Client: The target is bacterial tRNA pseudouridine synthase B: MPSGSERSSTGLPRSVTSSDGLLLVDKPSGPTSHDVIDQVRRVLGLRRVGHAGTLDPFASGLLLVLLGRATRLAQFLVGLSKRYEGAIRLGVATETDDRTGTVTIRQDGAERIPDSALQEAMTSLIGAQRQHPPAYSAKKVGGRRAYRLARSGRTVELPAVDVEVFQFTPIAREGATVRFEALVSSGTYVRALARDLGDRLGCGAHLAELRRTAVGSFEIGAAEPLATLGEPSTTVLPPLAAVSHLERRALADDERDAAAHGRPIAAAAAPSTPIALVHSGQLVAVAERSGDALRPRVVLVDG

My starting minibinder is: MTLEELLELEDKKKLKGLGFEIYAYYDEKKKRFELSLIINNKLFSEISIPAKNKKKFEKTLKEFLKFGVLKEVKE

Computed backbone of the complex, before any changes:
């Protein structure tokens, strides 16, 4: 048990610099996801920082923040499911399908829609489907909207995307406002679910509140609030935690040495790729299969 | 090699078949390399790395592209 570094971290600011790993952050409503990684970088004195799984500025909740060499692992977090809770306002539609947009439809009487009709409509949105993204989704590329999206400059209808909704359930209702839980595949727009619910009920709707409570197996209960980050200390998970969903291959010492230098090792009976190459409980590399070999694509250790 | 040429490396080409795009930007004020990962027109990830000058920026971009941000996601 490493006690010395924990004791040091309780005094004046102690850097977690050079730590490669994963930080679970509870993002407040307001800042962009890029604003969050900038603050994490500055508060913790880090050089390389990234996130995996953008949250809209108005949304709160779990943001996966990758540190140091672990930033190279972002690609392996793409396919993880997302769990949300929030509020849908029935009877009011907006340009962005969320509370930040200009109202486009307002209809009285949504509070009188029977709970049974609401439940039935929400259930009809469960399952595999083609989802039309919100109209303004393509214009938000972190802090770079002037660099790339503004350069394109055109209004383009976005193609529908394949998504799956595993759960979409009301958990409370106050008049025309429905609090809900949702579990969805990667890439699902919860704003589009709110819009589509309003369409099915014939009244319009938008997403009024959104909070992400899980990404894959990572849960909000383990996240640290952004406002108090580093006070008194910060828990950084090892890089292996970021790829806990991948198959693992335990390496012998000679294999560890080869993988650490980016050299291939024998694939043997490796079932699926990408695969995490592990030695003594530590992530050495993430590899892909090429013929009879596993080829390191991302190396997390010095050779 | 220019930034545009670096972004057209073979690994990047393989990624485009799934609506997968990677964009890089050098923020001269902050002296940082900013990478954005776009999947199906949705910003998925942003990664910020120090790059004190353009030479280090180009080296950093090559290392990032080599080590798998541009991996093809097929099937």

Consultant: All structures and binding outcomes here are computed predictions, not measurements.

Client: The first trial changes binder glutamate 46, which touches target His34 and hydrogen-bonds to target His51, to asparagine. Does binding become more favorable?

Consultant: Predicted favorability goes down, so the start remains the baseline. Asn46 hydrogen-bonds to His34 and keeps its backbone pairing with His51, but loses its other His51 contacts as the binder shifts. Shorter reach may be the cost in this setting.

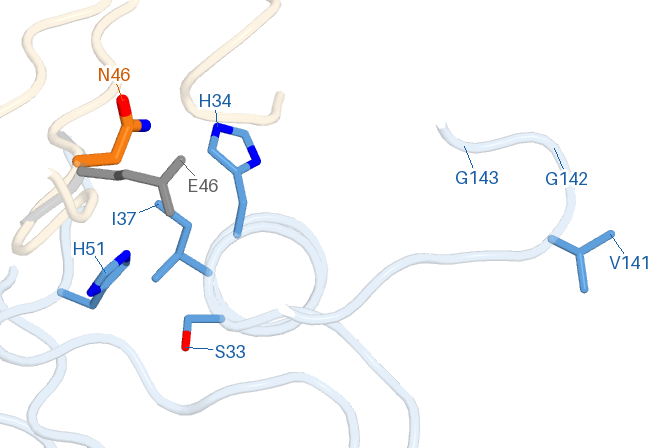
Glutamate 46 (gray) to asparagine (orange), with target residues including His34 and His51 in blue. Each close-up shows one of several predicted models, with close polar atoms joined by dashes; some don't hold up in repeat predictions, and the text doesn't count them.

Client: Next are isoleucine 49 to valine and phenylalanine 64 to tyrosine. Ile49 rests against target Arg48; Phe64 grazes target Thr71 and Arg72. Is stronger binding predicted?

Consultant: Yes, and both changes enter the baseline. Val49 keeps the Arg48 contact, while Tyr64 lies against Arg72 and hydrogen-bonds to Thr71. The added hydroxyl plausibly helps, though neither change is tested alone.

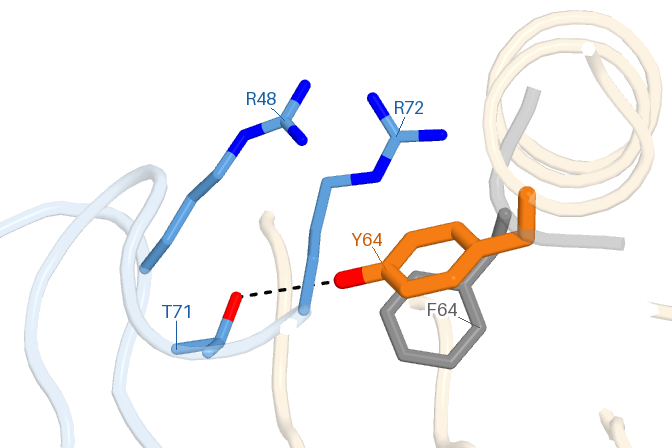
Phenylalanine 64 to tyrosine, with target Arg48, Thr71 and Arg72.

Client: Binder Phe44 nestles against target Ala52, Gly53, Leu77 and Val78. What's the verdict on phenylalanine 44 to valine?

Consultant: No real change in predicted binding, so Phe44 stays. Valine retains the Val78 contact and backbone pairing with Gly53. The binder shifts and its Tyr64 gains a hydrogen bond to target Arg48, perhaps offsetting the lost packing.

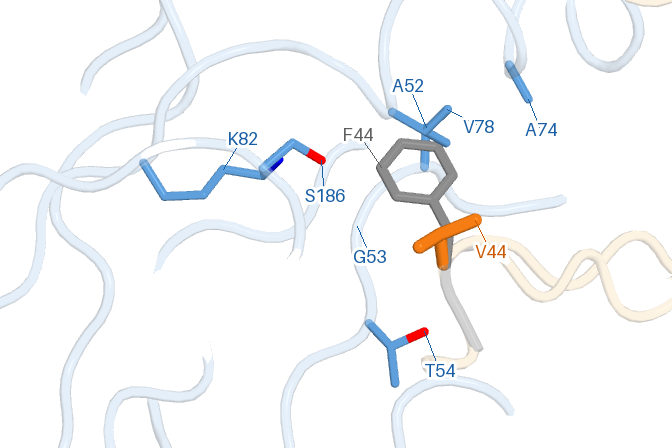
Phenylalanine 44 to valine, with target Ala52, Gly53 and Val78.

Client: Take phenylalanine 20 to threonine, glutamate 46 to threonine, serine 48 to methionine and valine 49 to tyrosine. Phe20 has no stable contact; the others meet target His34 and His51, Val49, and Arg48, respectively. Where does this variant stand?

Consultant: Behind the baseline in predicted binding. Thr46 and Met48 reach target Ile37, but position 46 keeps only backbone pairing with His51, and binder Tyr64 loses its hydrogen bond. Those losses may outweigh the new packing.

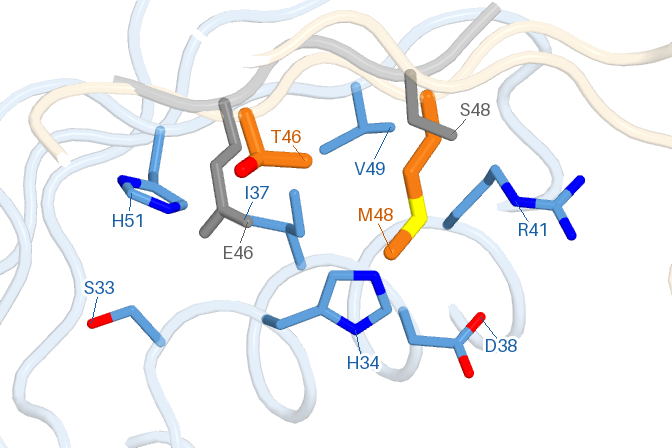
Glutamate 46 to threonine and serine 48 to methionine, with target His34, Ile37 and His51.

Client: Binder Glu8 grazes target Arg145, and binder Tyr64 bonds to target Thr71. Should I worry about glutamate 8 to asparagine with tyrosine 64 to tryptophan?

Consultant: Yes, binding is predicted to worsen. Asn8 has no lasting contact, and Trp64 touches target Arg72 without bonding to Thr71, again suggesting that the hydroxyl is useful.

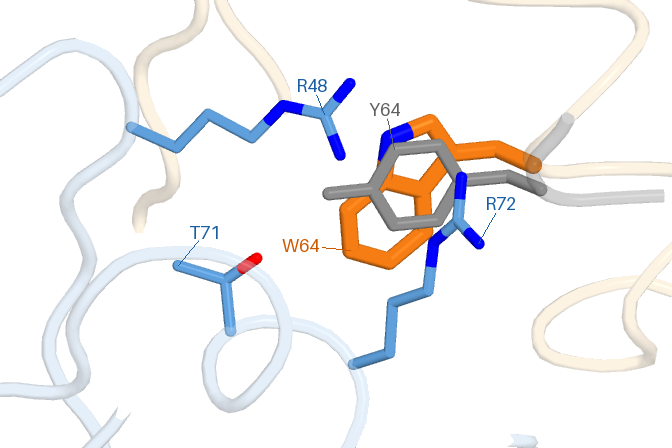
Tyrosine 64 to tryptophan, with target Thr71 and Arg72.

Client: Now isoleucine 39 to histidine, glutamate 46 to asparagine and valine 69 to glycine. Ile39 touches target Val78, Glu46 meets target His34 and His51, and Val69 skims target Gln75 and Arg297. Is this likely to strengthen binding?

Consultant: Yes, the prediction is stronger binding, and all three carry forward. His39 keeps Val78, Gly69 has no settled contact, and binder Leu18 reaches Gln75. Asn46 now retains the His51 hydrogen bonds. Since it loses ground alone, its companions probably make the difference.

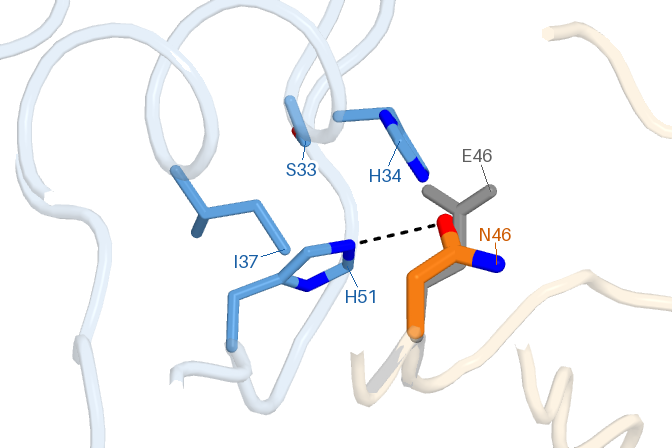
Glutamate 46 to asparagine, with target His34, Ile37 and His51.

Client: Binder Leu37 has no consistent target contact. How does leucine 37 to isoleucine affect the favorability of binding?

Consultant: It goes up in the prediction, and Ile37 joins the baseline. It sits against target Ala74 and Gln75, so branching nearer the backbone seems to fit this surface better.

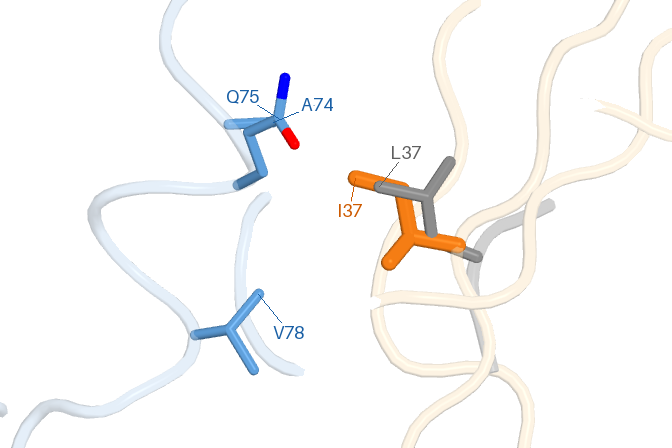
Leucine 37 to isoleucine, with target Ala74, Gln75 and Val78.

Client: Consider glutamates 4 and 8 to lysine, histidine 39 to arginine and asparagine 46 to glutamate. Glu4 touches target Val141 and salt-bridges to target Arg145, Glu8 grazes target Arg148, His39 meets target Val78, and Asn46 meets target His34 and His51. Is stronger binding predicted?

Consultant: No, it is predicted to be far weaker. Arg39 keeps Val78 and Glu46 adds His51 contacts, but neither lysine engages the target. Losing a salt bridge and placing positive charges near arginines may be responsible.

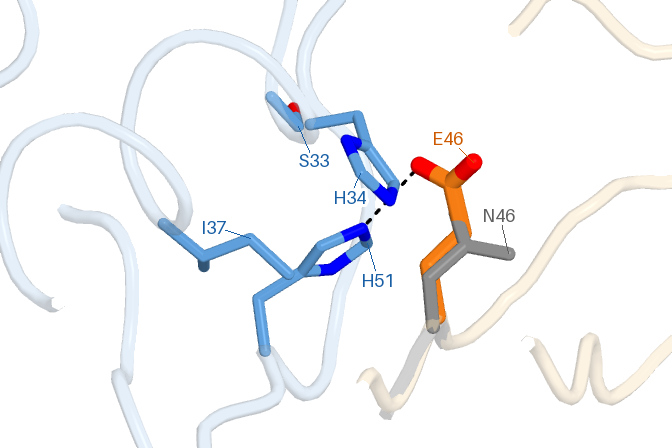
Asparagine 46 to glutamate, with target His34 and His51.

Client: What's the verdict on leucine 18 to phenylalanine, isoleucine 47 to phenylalanine and phenylalanine 67 to leucine? Leu18 touches target Gln75, Phe76 and Arg297; Ile47, target Gly50 and Thr71; Phe67, target Arg72 and Val299.

Consultant: Unfavorable: weaker predicted binding. Those contacts persist and Phe18 reaches further, including to target Pro274, but hydrogen bonds to target Arg47 and His34 disappear. Extra bulk may disturb the fit elsewhere.

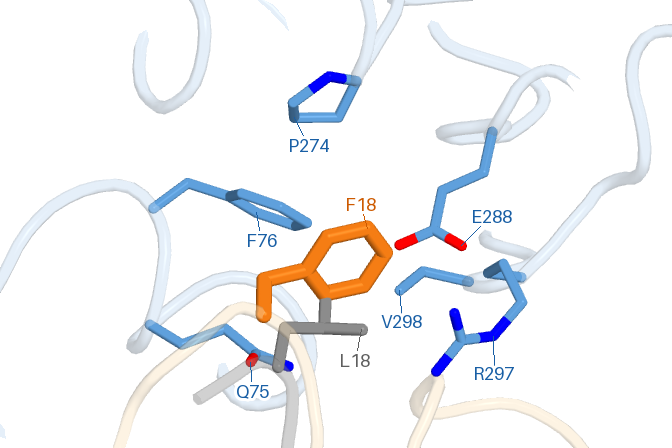
Leucine 18 to phenylalanine, with target Gln75, Phe76, Pro274 and Arg297.

Client: Next come glycine 17 to serine, phenylalanine 20 to threonine, asparagine 46 to serine and tyrosine 64 to leucine. Gly17 skims target Gln75, Phe20 now touches target Gln75 and Val78, and Asn46 and Tyr64 bond to target His51 and Thr71, respectively. Where does this stand?

Consultant: Far behind the baseline, by prediction. Ser17 bonds to Gln75 and Ser46 holds His51, but Thr20 and Leu64 disengage. Losing both aromatic contacts is a plausible cause.

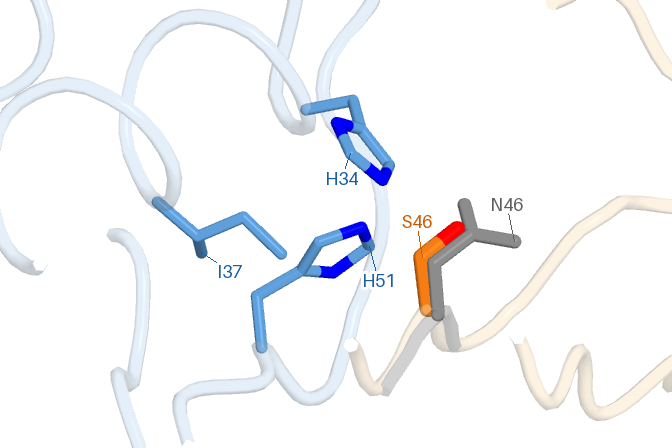
Asparagine 46 to serine, with target His34 and His51.

Client: Should I worry about phenylalanine 20 to methionine, asparagine 40 to proline and proline 50 to glutamine? Phe20 touches target Gln75 and Val78, Asn40 hydrogen-bonds to target Gly187 and Tyr189, and Pro50 rests on target Arg47.

Consultant: Yes, binding is predicted to worsen greatly. No reliable bound arrangement emerges, so contacts cannot explain it. Proline might distort the loop, and it lacks asparagine's hydrogen-bond donors.

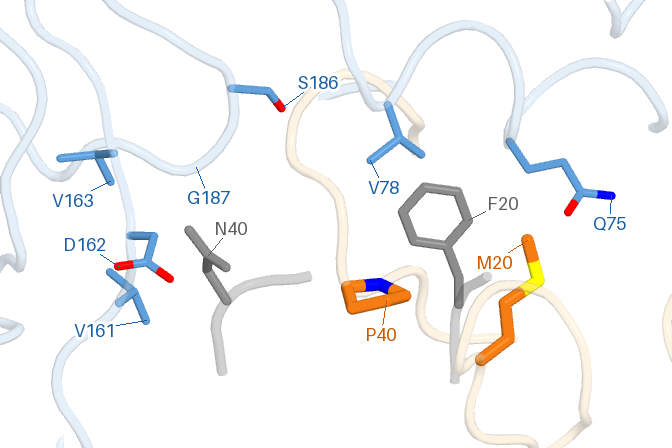
Asparagine 40 to proline and phenylalanine 20 to methionine, overlaid on the baseline's pose, with target Gln75, Val78 and Gly187.

Client: Binder Thr2 has no regular partner, while binder Glu63 salt-bridges to target Arg48. Is threonine 2 to alanine with glutamate 63 to aspartate likely to strengthen binding?

Consultant: No, modelled binding weakens sharply. Ala2 stays unengaged, Asp63 only brushes target Arg72, and the binder shifts, pulling its Leu18 off target Gln75 and Phe76. Aspartate keeps the charge but may be too short for the bridge.

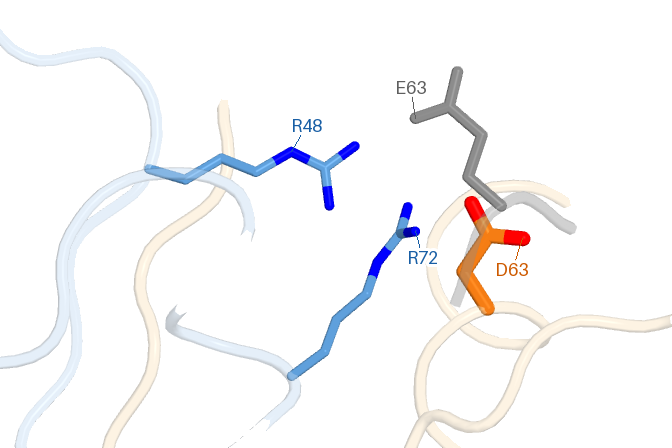
Glutamate 63 to aspartate, with target Arg48 and Arg72.

Client: How is favorability affected by leucine 43 to asparagine, asparagine 46 to serine and glutamate 63 to glutamine? The originals bond to target Thr54, His51 and Arg48, respectively.

Consultant: Computed favorability drops steeply. The backbone bonds to Thr54 and His51 survive, but Gln63 hydrogen-bonds to target Arg72 instead of bridging to Arg48, and binder Leu18 again loses contacts. Position 63 may need charge as well as length.

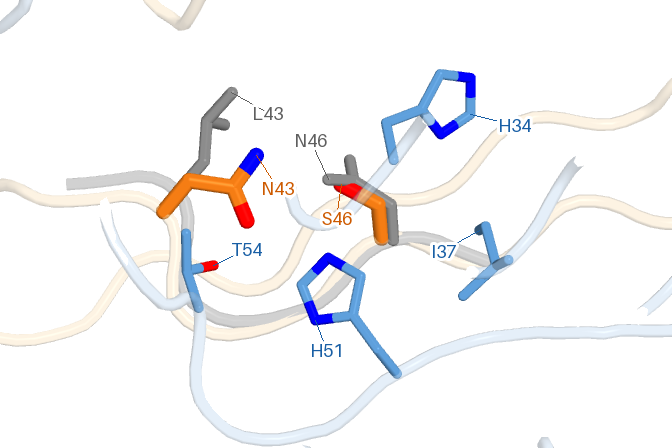
Asparagine 46 to serine and leucine 43 to asparagine, with target His51 and Thr54.

Client: Take leucine 18 and phenylalanine 20 to asparagine, lysine 30 to arginine and leucine 43 to isoleucine. Leu18 and Phe20 cover the patch around target Gln75, Lys30 grazes target Asp38, and Leu43's backbone bonds to target Thr54. Is stronger binding predicted?

Consultant: Yes, and all four changes are kept. Both asparagines hydrogen-bond to Gln75's backbone, Arg30 makes no stable contact, and Ile43 keeps the Thr54 bond. Amides may suit that exposed backbone, though no change is isolated.

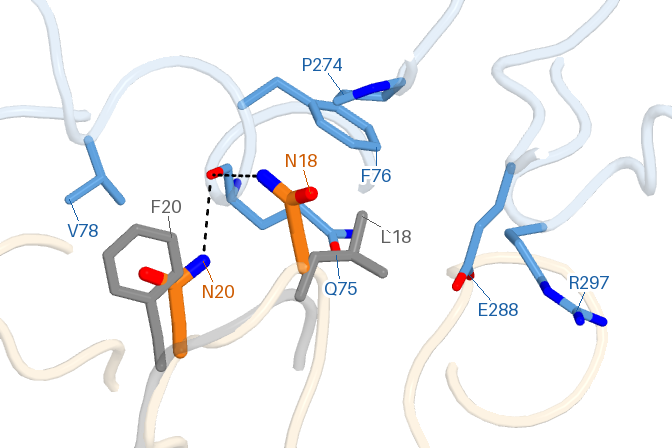
Leucine 18 and phenylalanine 20 to asparagine, with target Gln75, Phe76 and Val78.

Client: Which design is best overall?

Consultant: That one, predicted to bind far better than the start: MTLEELLELEDKKKLKGNGNEIYAYYDEKRKRFELSIIHNNKIFSNISVPAKNKKKFEKTLKEYLKFGGLKEVKE

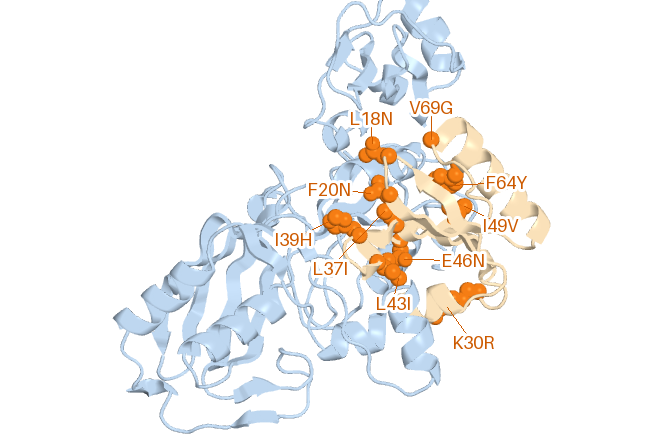
The final complex, with target pale blue, binder pale orange and side chains that differ from the start as orange spheres.

Client: What does this target want from a binder?

Consultant: The predictions favor a binder strand, residues 43 to 50, running along target Arg47 to Thr54 and held by backbone hydrogen bonds. Within it, position 44 accepts phenylalanine or valine, and asparagine's value at 46 depends on accompanying changes.

Around that strand, they favor branched, hydrophobic Ile37 against target Ala74 and Gln75. With less certainty, because the changes come in groups, they favor long, acidic Glu63 for target Arg48, Tyr64's hydroxyl for target Thr71, amides at 18 and 20 for target Gln75's backbone, and Asn40 beside target Gly187.

They argue against shortening or neutralizing binder Glu63, replacing Tyr64, putting lysines at 4 and 8 or proline at 40, and adding bulk at the expense of existing hydrogen bonds.